# Fitting an antibody to the helical surface of Fumarase D

A tryptophan stood out in this site on Fumarase D, its broad indole ring set on a helix among aliphatic and charged side chains. The binder was an antibody Fv, with residues numbered sequentially along each chain. All structures and binding outcomes here were computed, and none was measured experimentally.

Target sequence: MKDRTYESITSEDEVCCIIGQAVIELSTEQQPVTKSTLALKLLSMADRDSDDERVLLYWIARKAINQPQYLVNQQQQWA

Starting heavy and light chains: VH: QVQLKESGPGLVAPSQSLSITCTVSGFSLKNAIVNWVRQPPGKGLEWLGMIMTEGDTSYNSALKSRLSISKDNSKSQVFLKMNSLHTDDTARYYCARLHKTRIRYWGQGTTLTVSS VL: DIQMTQSPASLSASVGETVTITCRASGNIFYALAWYQQKQGKSPQLLVYYALSLQDGVPSRFSGSGSGTQYSLKINSLQPEDFGSYYCQHLDVTVMTFGGGTKLEIK

This is the structural model for those sequences.
């Protein structure tokens, strides 16, 4: 297993799960799902996550919501 | 308690190389992201780069060709190396821990003077 | 890379006044902005993170505001200990950018 290829695939799946969790939390709190509310929710999720290695995933998630091409460009780095 | 402390040569001649060591305590370096920031006399803060938990680095694009950041987790040390020094590299150099999304902990800084 | 433009570059104000310092980003940064205070000869200290959240131990006379590309730090009822330099900072995944700074002088 190549670390870069495996980590890239794993990170993309985790980024999608993190975004999905943010949507679920906003919906549970009966708040609108917008780029702004998601961006703020992702920051609060990052603060409460005890796993310091996951902090980068929250930043990637925030960037992906606002510039989805970032995920496409990141995937192409592993070619 | 979280602490970072920089140590460096103080005075270096132009065209030589800089090596500064940041010694950390109060946290495990293998789980931390550490940044280098410099401040020329009377001027603003300039980000130089960072080293992430897995050892990957990111650099200020204007300085990338001259910079190298590395670490030794077992010694709790982060290293900044800068080649081909100029007099305008004279500055106070800080190491700082990025925690979550902001820098909460700064070292005291060490002054580098580049002069013949 | 996102560029941060901070204004004003310098500011003089009297004790008791309210001042506002502004940072403008070259693109939407969605609250990913922090404010730091640096007193002369000292390391910077975090005041505000996520654009709006006050760091523990920072006096409530400091507040952050803004959205999109424009953010502000407001200092109500200025005190003598507030003089110094102020910097905004943005983190774009792994690329960090500081504003040019604002020197605040107390009359």
């Amino acid at each position: 297993m190549k670390d870069r290829t495996y980590e890239s695939i794993t990170s993309e799946d985790e980024v999608c799960c993190i975004i999905g969790q943010a949507v679920i939390e906003l919906s549970t709190e009966q708040q609108p799902v917008t780029k702004s509310t998601l961006a703020l929710k992702l920051l609060s999720m990052a603060d409460r996550d005890s796993d310091d290695e996951r902090v980068l995933l929250y930043w990637i998630a925030r960037k992906a919501i606002n510039q989805p091409q970032y995920l496409v460009n990141q995937q192409q780095q592993w070619a | 308690q979280v602490q970072l402390k920089e140590s460096g040569p103080g005075l270096v001649a132009p065209s030589q190389s800089l090596s500064i060591t940041c010694t950390v305590s109060g946290f495990s370096l293998k789980n931390a992201i550490v940044n280098w920031v410099r401040q020329p006399p009377g001027k603003g803060l300039e980000w130089l780069g960072m080293i992430m938990t897995e050892g990957d680095t990111s650099y200020n694009s204007a300085l990338k060709s001259r910079l190298s950041i590395s670490k030794d987790n077992s010694k709790s040390q982060v290293f900044l190396k800068m080649n081909s020094l100029h007099t305008d590299d004279t500055a106070r150099y800080y190491c700082a821990r990025l925690h979550k999304t902001r820098i909460r902990y700064w070292g005291q800084g060490t002054t580098l003077t580049v002069s013949s | 890379d996102i560029q941060m433009t901070q204004s004003p570059a310098s500011l003089s104000a009297s004790v008791g006044e309210t001042v506002t310092i502004t940072c403008r980003a070259s693109g939407n940064i969605f609250y990913a902005l922090a404010w730091y205070q640096q007193k002369q000869g000292k390391s910077p200290q975090l005041l505000v993170y996520y654009a709006l959240s006050l760091q523990d131990g920072v006096p409530s006379r400091f507040s952050g505001s803004g959205s999109g590309t424009q953010y502000s730090l407001k200092i109500n009822s200025l005190q003598p200990e507030d003089f110094g330099s102020y910097y905004c900072q943005h983190l774009d995944v792994t690329v960090m950018t500081f504003g040019g700074g604002t020197k605040l002088e107390i009359k």

That tryptophan was W59. Target residues appear below without a prefix, and antibody residues are marked heavy or light. Each mutant was built on the working design, the best so far, and compared with it.

## 1. Heavy 31 and light 32

The first mutant changed heavy N to Y at position 31, which grazed D52 and E53, and light A to F at position 32, which lay against W59. It was a far poorer predicted binder, and no reliable complex emerged. Either new ring may have been too bulky for its place.

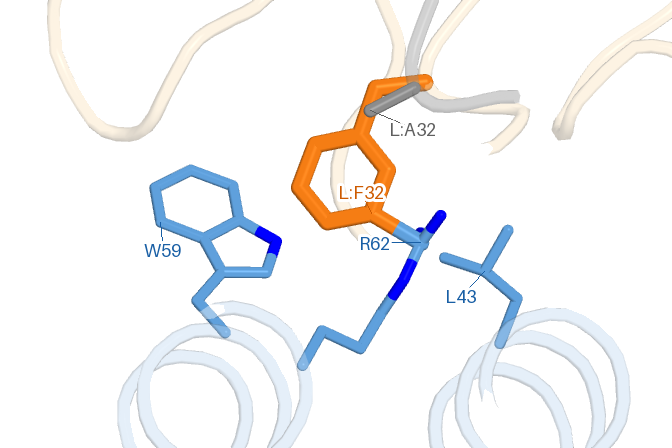
Light A to F at position 32 is shown near L43, W59 and R62, with the old side chain gray, the new one orange and target residues blue. Here and below, any dashes link polar atoms that lie close in one sampled model; a bond that most other predictions lack is treated as absent in the text.

## 2. Heavy 97 and 100, light 30

Heavy R to K at position 97 and K to Y at position 100 replaced residues salt-bridged to D52. Light F to M at position 30 removed a ring resting on K35, A39 and N66. Predicted binding was far poorer, with no trustworthy pose. Losing a positive charge beside the acidic patch was one plausible cause.

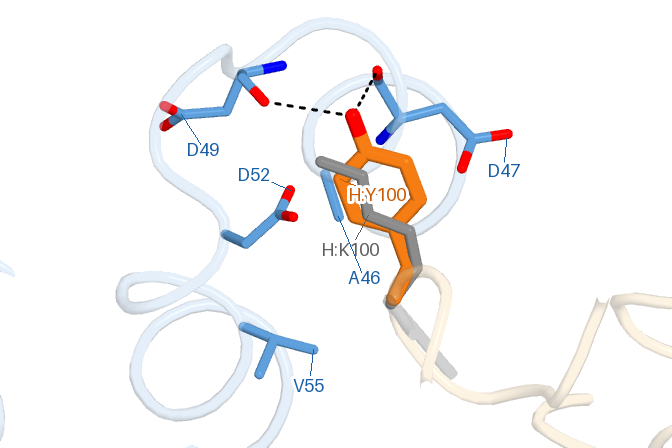
Heavy K to Y at position 100 is shown with A46, D47, D49, D52 and V55.

## 3. Heavy 56 and 102

Heavy D to T at position 56 altered a residue without steady target contact, while heavy R to S at position 102 replaced a salt-bridge partner of D47. The mutant was a comparable predicted binder and was not kept. Neither new residue held a contact, but heavy R104 paired with D47 and heavy H99 hydrogen-bonded to D52, probably compensating.

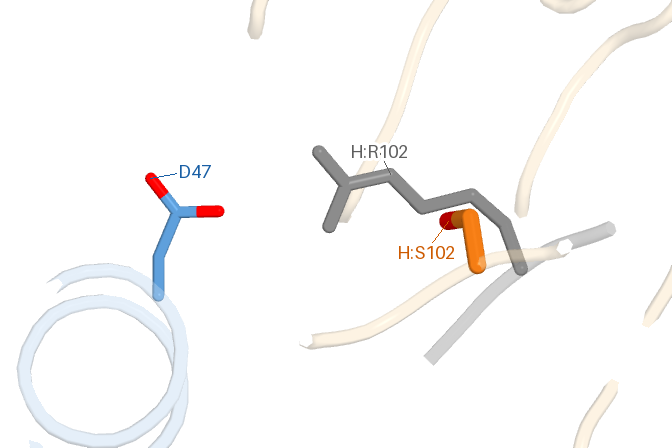
Heavy R to S at position 102 is shown beside D47.

## 4. Heavy 101 and light 31

Heavy T to F at position 101, in CDR-H3, changed a residue touching W59, and light Y to A at position 31 removed a ring lying on L40. This was a better predicted binder and became the working design.

Heavy F101 reached L43, Y58, W59 and R62, whereas light A31 only brushed L40 and L43. Heavy I33, M50 and L98 also closed on W59, though light A32 left it. The phenyl ring probably filled a hydrophobic hollow, but the alanine may have helped by making room.

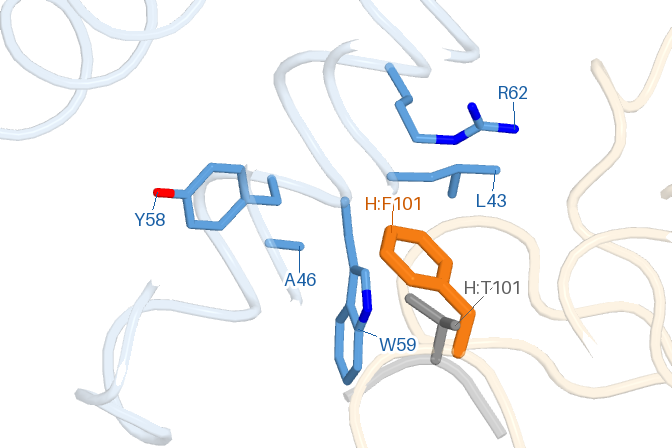
Heavy T to F at position 101 is shown among L43, A46, Y58, W59 and R62.

## 5. Heavy 54 and 100, light 30

Heavy E to S at position 54 removed a like charge near E53. It came with heavy K to S at position 100, the partner of D52, and light F to E at position 30, which covered K35, S36, A39 and N66. The result was a far poorer predicted binder that could not be placed with confidence. Any relief of repulsion was presumably outweighed by losing the lysine, the ring or both.

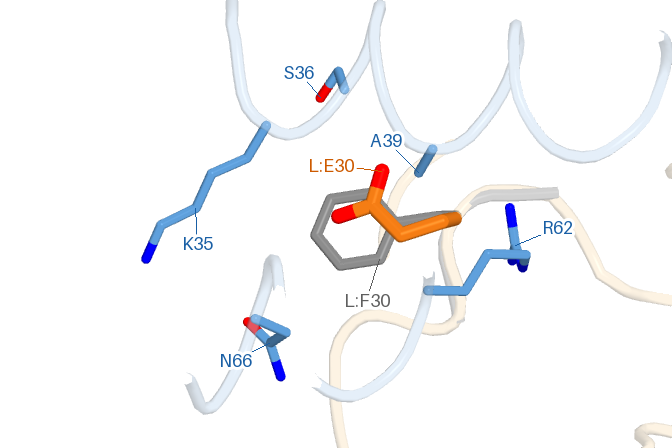
Light F to E at position 30 is overlaid on the earlier pose with K35, S36, A39, R62 and N66.

## 6. Light 30 and 32

Light F to E at position 30 again replaced the ring over A39, now alongside light A to D at position 32, which skimmed L43 and R62. Predicted binding fell sharply, leaving no dependable pose. Although K35 and R62 were nearby, carboxylates probably suited this partly nonpolar surface badly, since burying a charge means shedding its water.

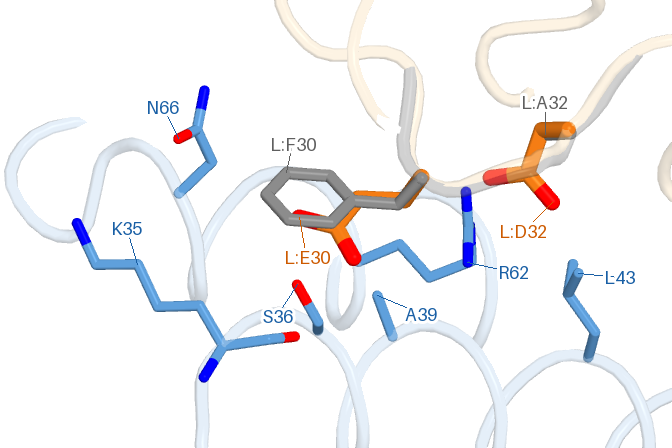
Light F to E at position 30 and A to D at position 32 are overlaid on the earlier pose near K35, A39, L43 and R62.

## 7. Heavy 98, light 91 and 93

Heavy L to T at position 98 and light L to A at position 91 shortened side chains touching W59. Light V to L at position 93 lengthened one against K63 and Y70. Predicted binding was about the same, so the working design stood. The shortened residues lost contact, as did heavy I33 and M50, but light L93 moved onto V55, L56 and W59, and light D92 hydrogen-bonded to W59. Coverage of the indole seemed partly interchangeable.

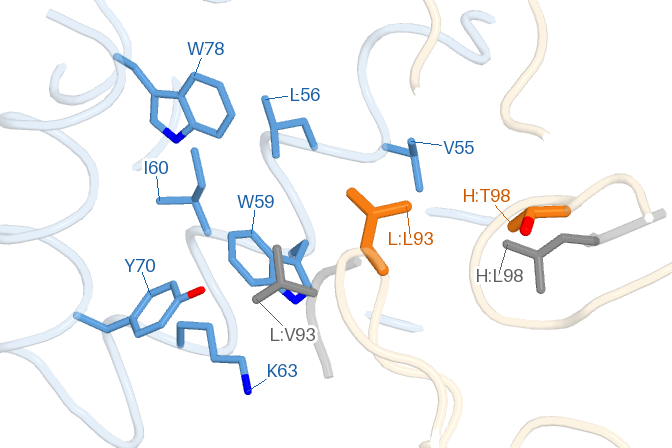
Light V to L at position 93 and heavy L to T at position 98 are shown near V55, L56, W59 and K63.

## 8. Heavy 98 and light 50

Heavy L to T at position 98, beside W59, recurred with light Y to W at position 50, where tyrosine lay on L43 and hydrogen-bonded to D47. This mutant was a much poorer predicted binder, without a credible pose. Because the threonine had been tolerated in other company, suspicion fell on the tryptophan, which was larger and lacked the hydroxyl.

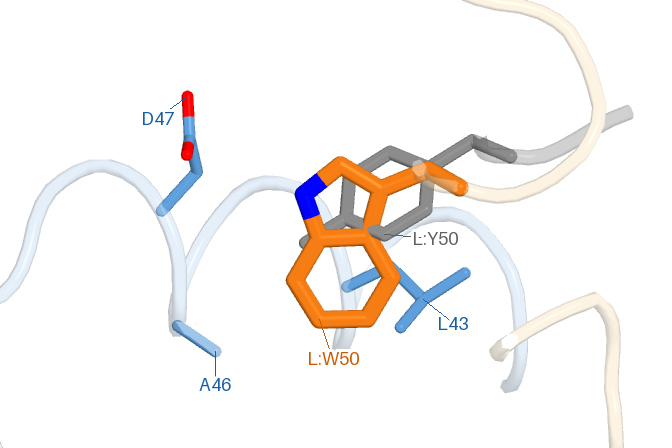
Light Y to W at position 50 is shown with L43, A46 and D47.

## 9. Heavy 53, light 50 and 94

Heavy T to Q at position 53 changed a residue against E53, light Y to N at position 50 one against L43 and D47, and light T to G at position 94 one against W59. Together they gave a better predicted binder, and all were carried forward.

Heavy Q53 hydrogen-bonded to the D52 backbone, and light N50 kept the L43 contact and the bond to D47. Light G94 hardly met W59, while light V93 gained I60. Glutamine's reach or the space freed by glycine could have helped.

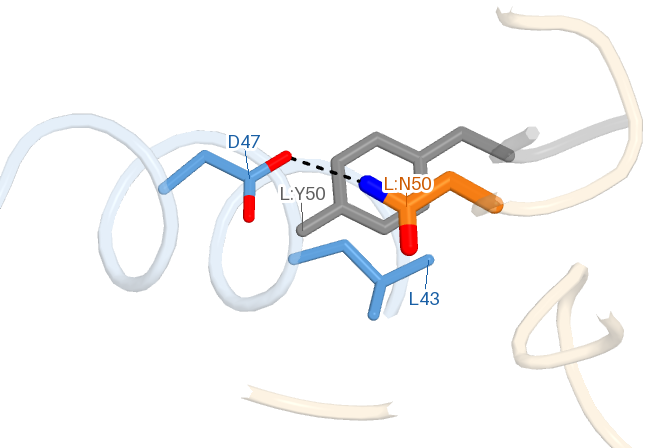
Light Y to N at position 50 is shown with L43 and D47.

## 10. Light 91 and 94

Light L to A at position 91 trimmed a contact with W59, and light G to A at position 94 added a methyl group at its fringe. The mutant was an equivalent predicted binder and was set aside. Both alanines only grazed the indole, suggesting that the leucine contributed little.

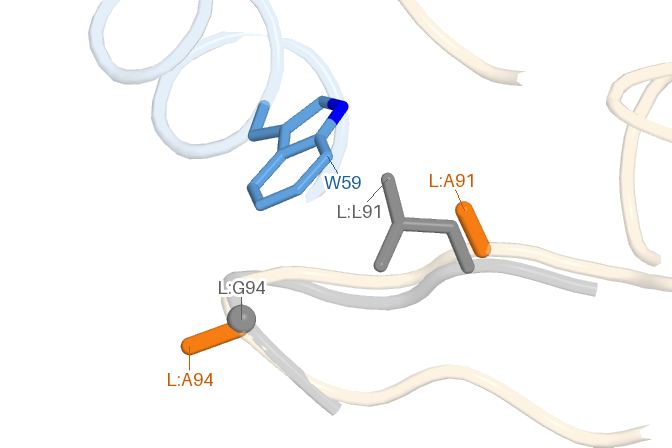
Light L to A at position 91 and G to A at position 94 are shown around W59.

## 11. Heavy 98 and light 30

Heavy L to Y at position 98, against W59, was paired with light F to Y at position 30, against K35, S36, A39 and N66. A far poorer predicted binder resulted. Heavy Y98 gained a hydrogen bond to W59 and light Y30 one to N66, but heavy K100 lost its salt bridge to D52 and its backbone bond to W59. The new bonds apparently could not repay that disturbance of CDR-H3.

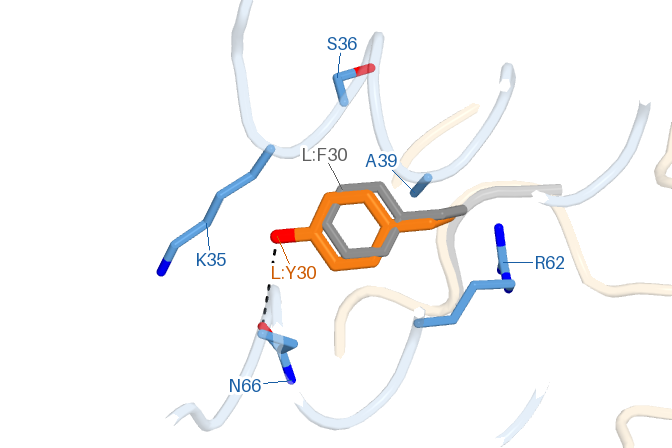
Light F to Y at position 30 is shown with K35, S36, A39, R62 and N66.

## 12. Heavy 31 and light 50

Heavy N to Q at position 31 lengthened a residue barely reaching D52 and E53. Light N to Y at position 50 restored the original residue where asparagine had met L43 and D47. This better predicted binder became the working design.

Light Y50 lay against D47 as well as hydrogen-bonding to it, and heavy M52 joined W59. Heavy Q31 remained marginal, so the ring was the likelier contributor, though it was not tested alone.

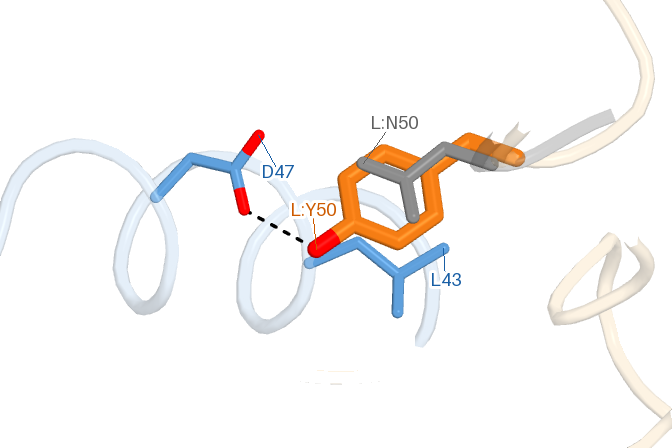
Light N to Y at position 50 is shown against L43 and D47.

## 13. Heavy 50 and 100

Heavy M to L at position 50 altered a contact with W59. Heavy K to L at position 100 replaced the lysine bonded to D52 and the backbones of A46 and D49. The mutant was a far poorer predicted binder.

Heavy L50 lost W59. Heavy L100 still lay on A46, D47 and V55 but could not make the amino group's bonds, and heavy R97 also released D52. Shape without charge seemed insufficient here.

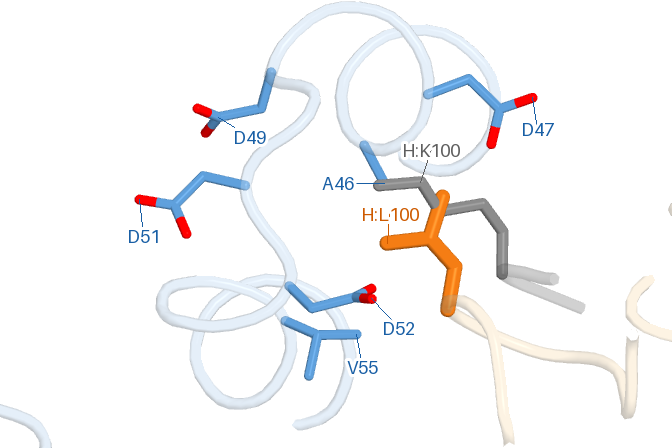
Heavy K to L at position 100 is shown among A46, D47, D49, D52 and V55.

## 14. Heavy 101 and light 50

Heavy F to Y at position 101 added a hydroxyl to the ring among L43, Y58, W59 and R62. Light Y to I at position 50 replaced the hydrogen-bond donor to D47. Predicted binding was much poorer. Heavy Y101 traded Y58 for A46, and light I50 touched L43 and D47 without bonding. A displaced ring or an unsatisfied carboxylate could explain the decline.

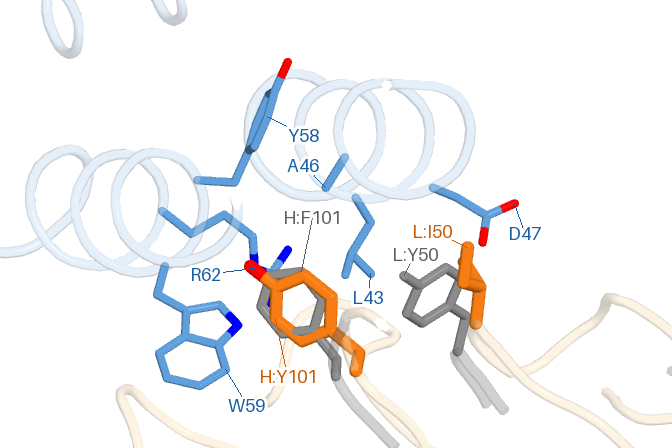
Heavy F to Y at position 101 and light Y to I at position 50 are shown near L43, D47, Y58 and W59.

## 15. Heavy 98 and 102, light 93

Heavy L to D at position 98, against W59, came with heavy R to H at position 102, the partner of D47, and light V to Q at position 93, against W59, I60 and K63. This was a far poorer predicted binder. Heavy D98 stayed on W59, heavy H102 lost D47, and light Q93 left I60 and hydrogen-bonded to Y70. An acid against the indole was probably costly, as perhaps was the unreplaced salt bridge.

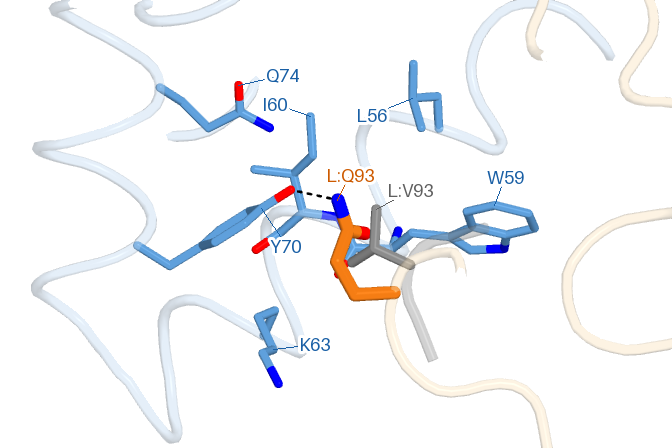
Light V to Q at position 93 is shown near W59, I60, K63 and Y70.

## What the predictions favored

Mutant 12 was the best design, a far better predicted binder than the start, with a confidently modelled interface. It carried heavy Q31, Q53 and F101 and light A31 and G94.

Final heavy and light chains: VH: QVQLKESGPGLVAPSQSLSITCTVSGFSLKQAIVNWVRQPPGKGLEWLGMIMQEGDTSYNSALKSRLSISKDNSKSQVFLKMNSLHTDDTARYYCARLHKFRIRYWGQGTTLTVSS VL: DIQMTQSPASLSASVGETVTITCRASGNIFAALAWYQQKQGKSPQLLVYYALSLQDGVPSRFSGSGSGTQYSLKINSLQPEDFGSYYCQHLDVGVMTFGGGTKLEIK

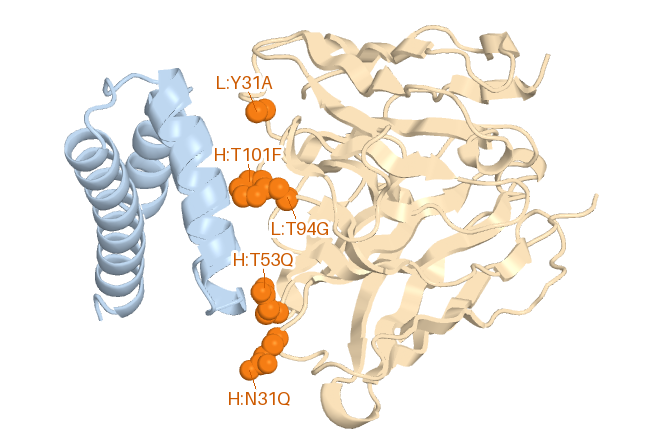
The final complex is shown with the target pale blue, the binder pale orange and side chains differing from the start as orange spheres.

The predictions favored a nonpolar enclosure for W59, with phenylalanine at heavy 101 and aliphatic support from heavy I33, M50, M52 and L98 and light V93. The acidic patch called for positive charge: heavy K100 and R97 at D52, and an arginine at D47. Light 50 did best with a hydrogen-bond donor that fitted beside L43, preferably tyrosine. Light F30 covered the helix around A39, and light D92 paired with K63.

Because mutations always came in groups, these preferences remained inferences. The predictions argued against removing the charge at heavy 100, replacing light F30, enlarging light A32, placing acids on nonpolar surfaces, and gaining peripheral hydrogen bonds at the expense of the salt bridge to D52.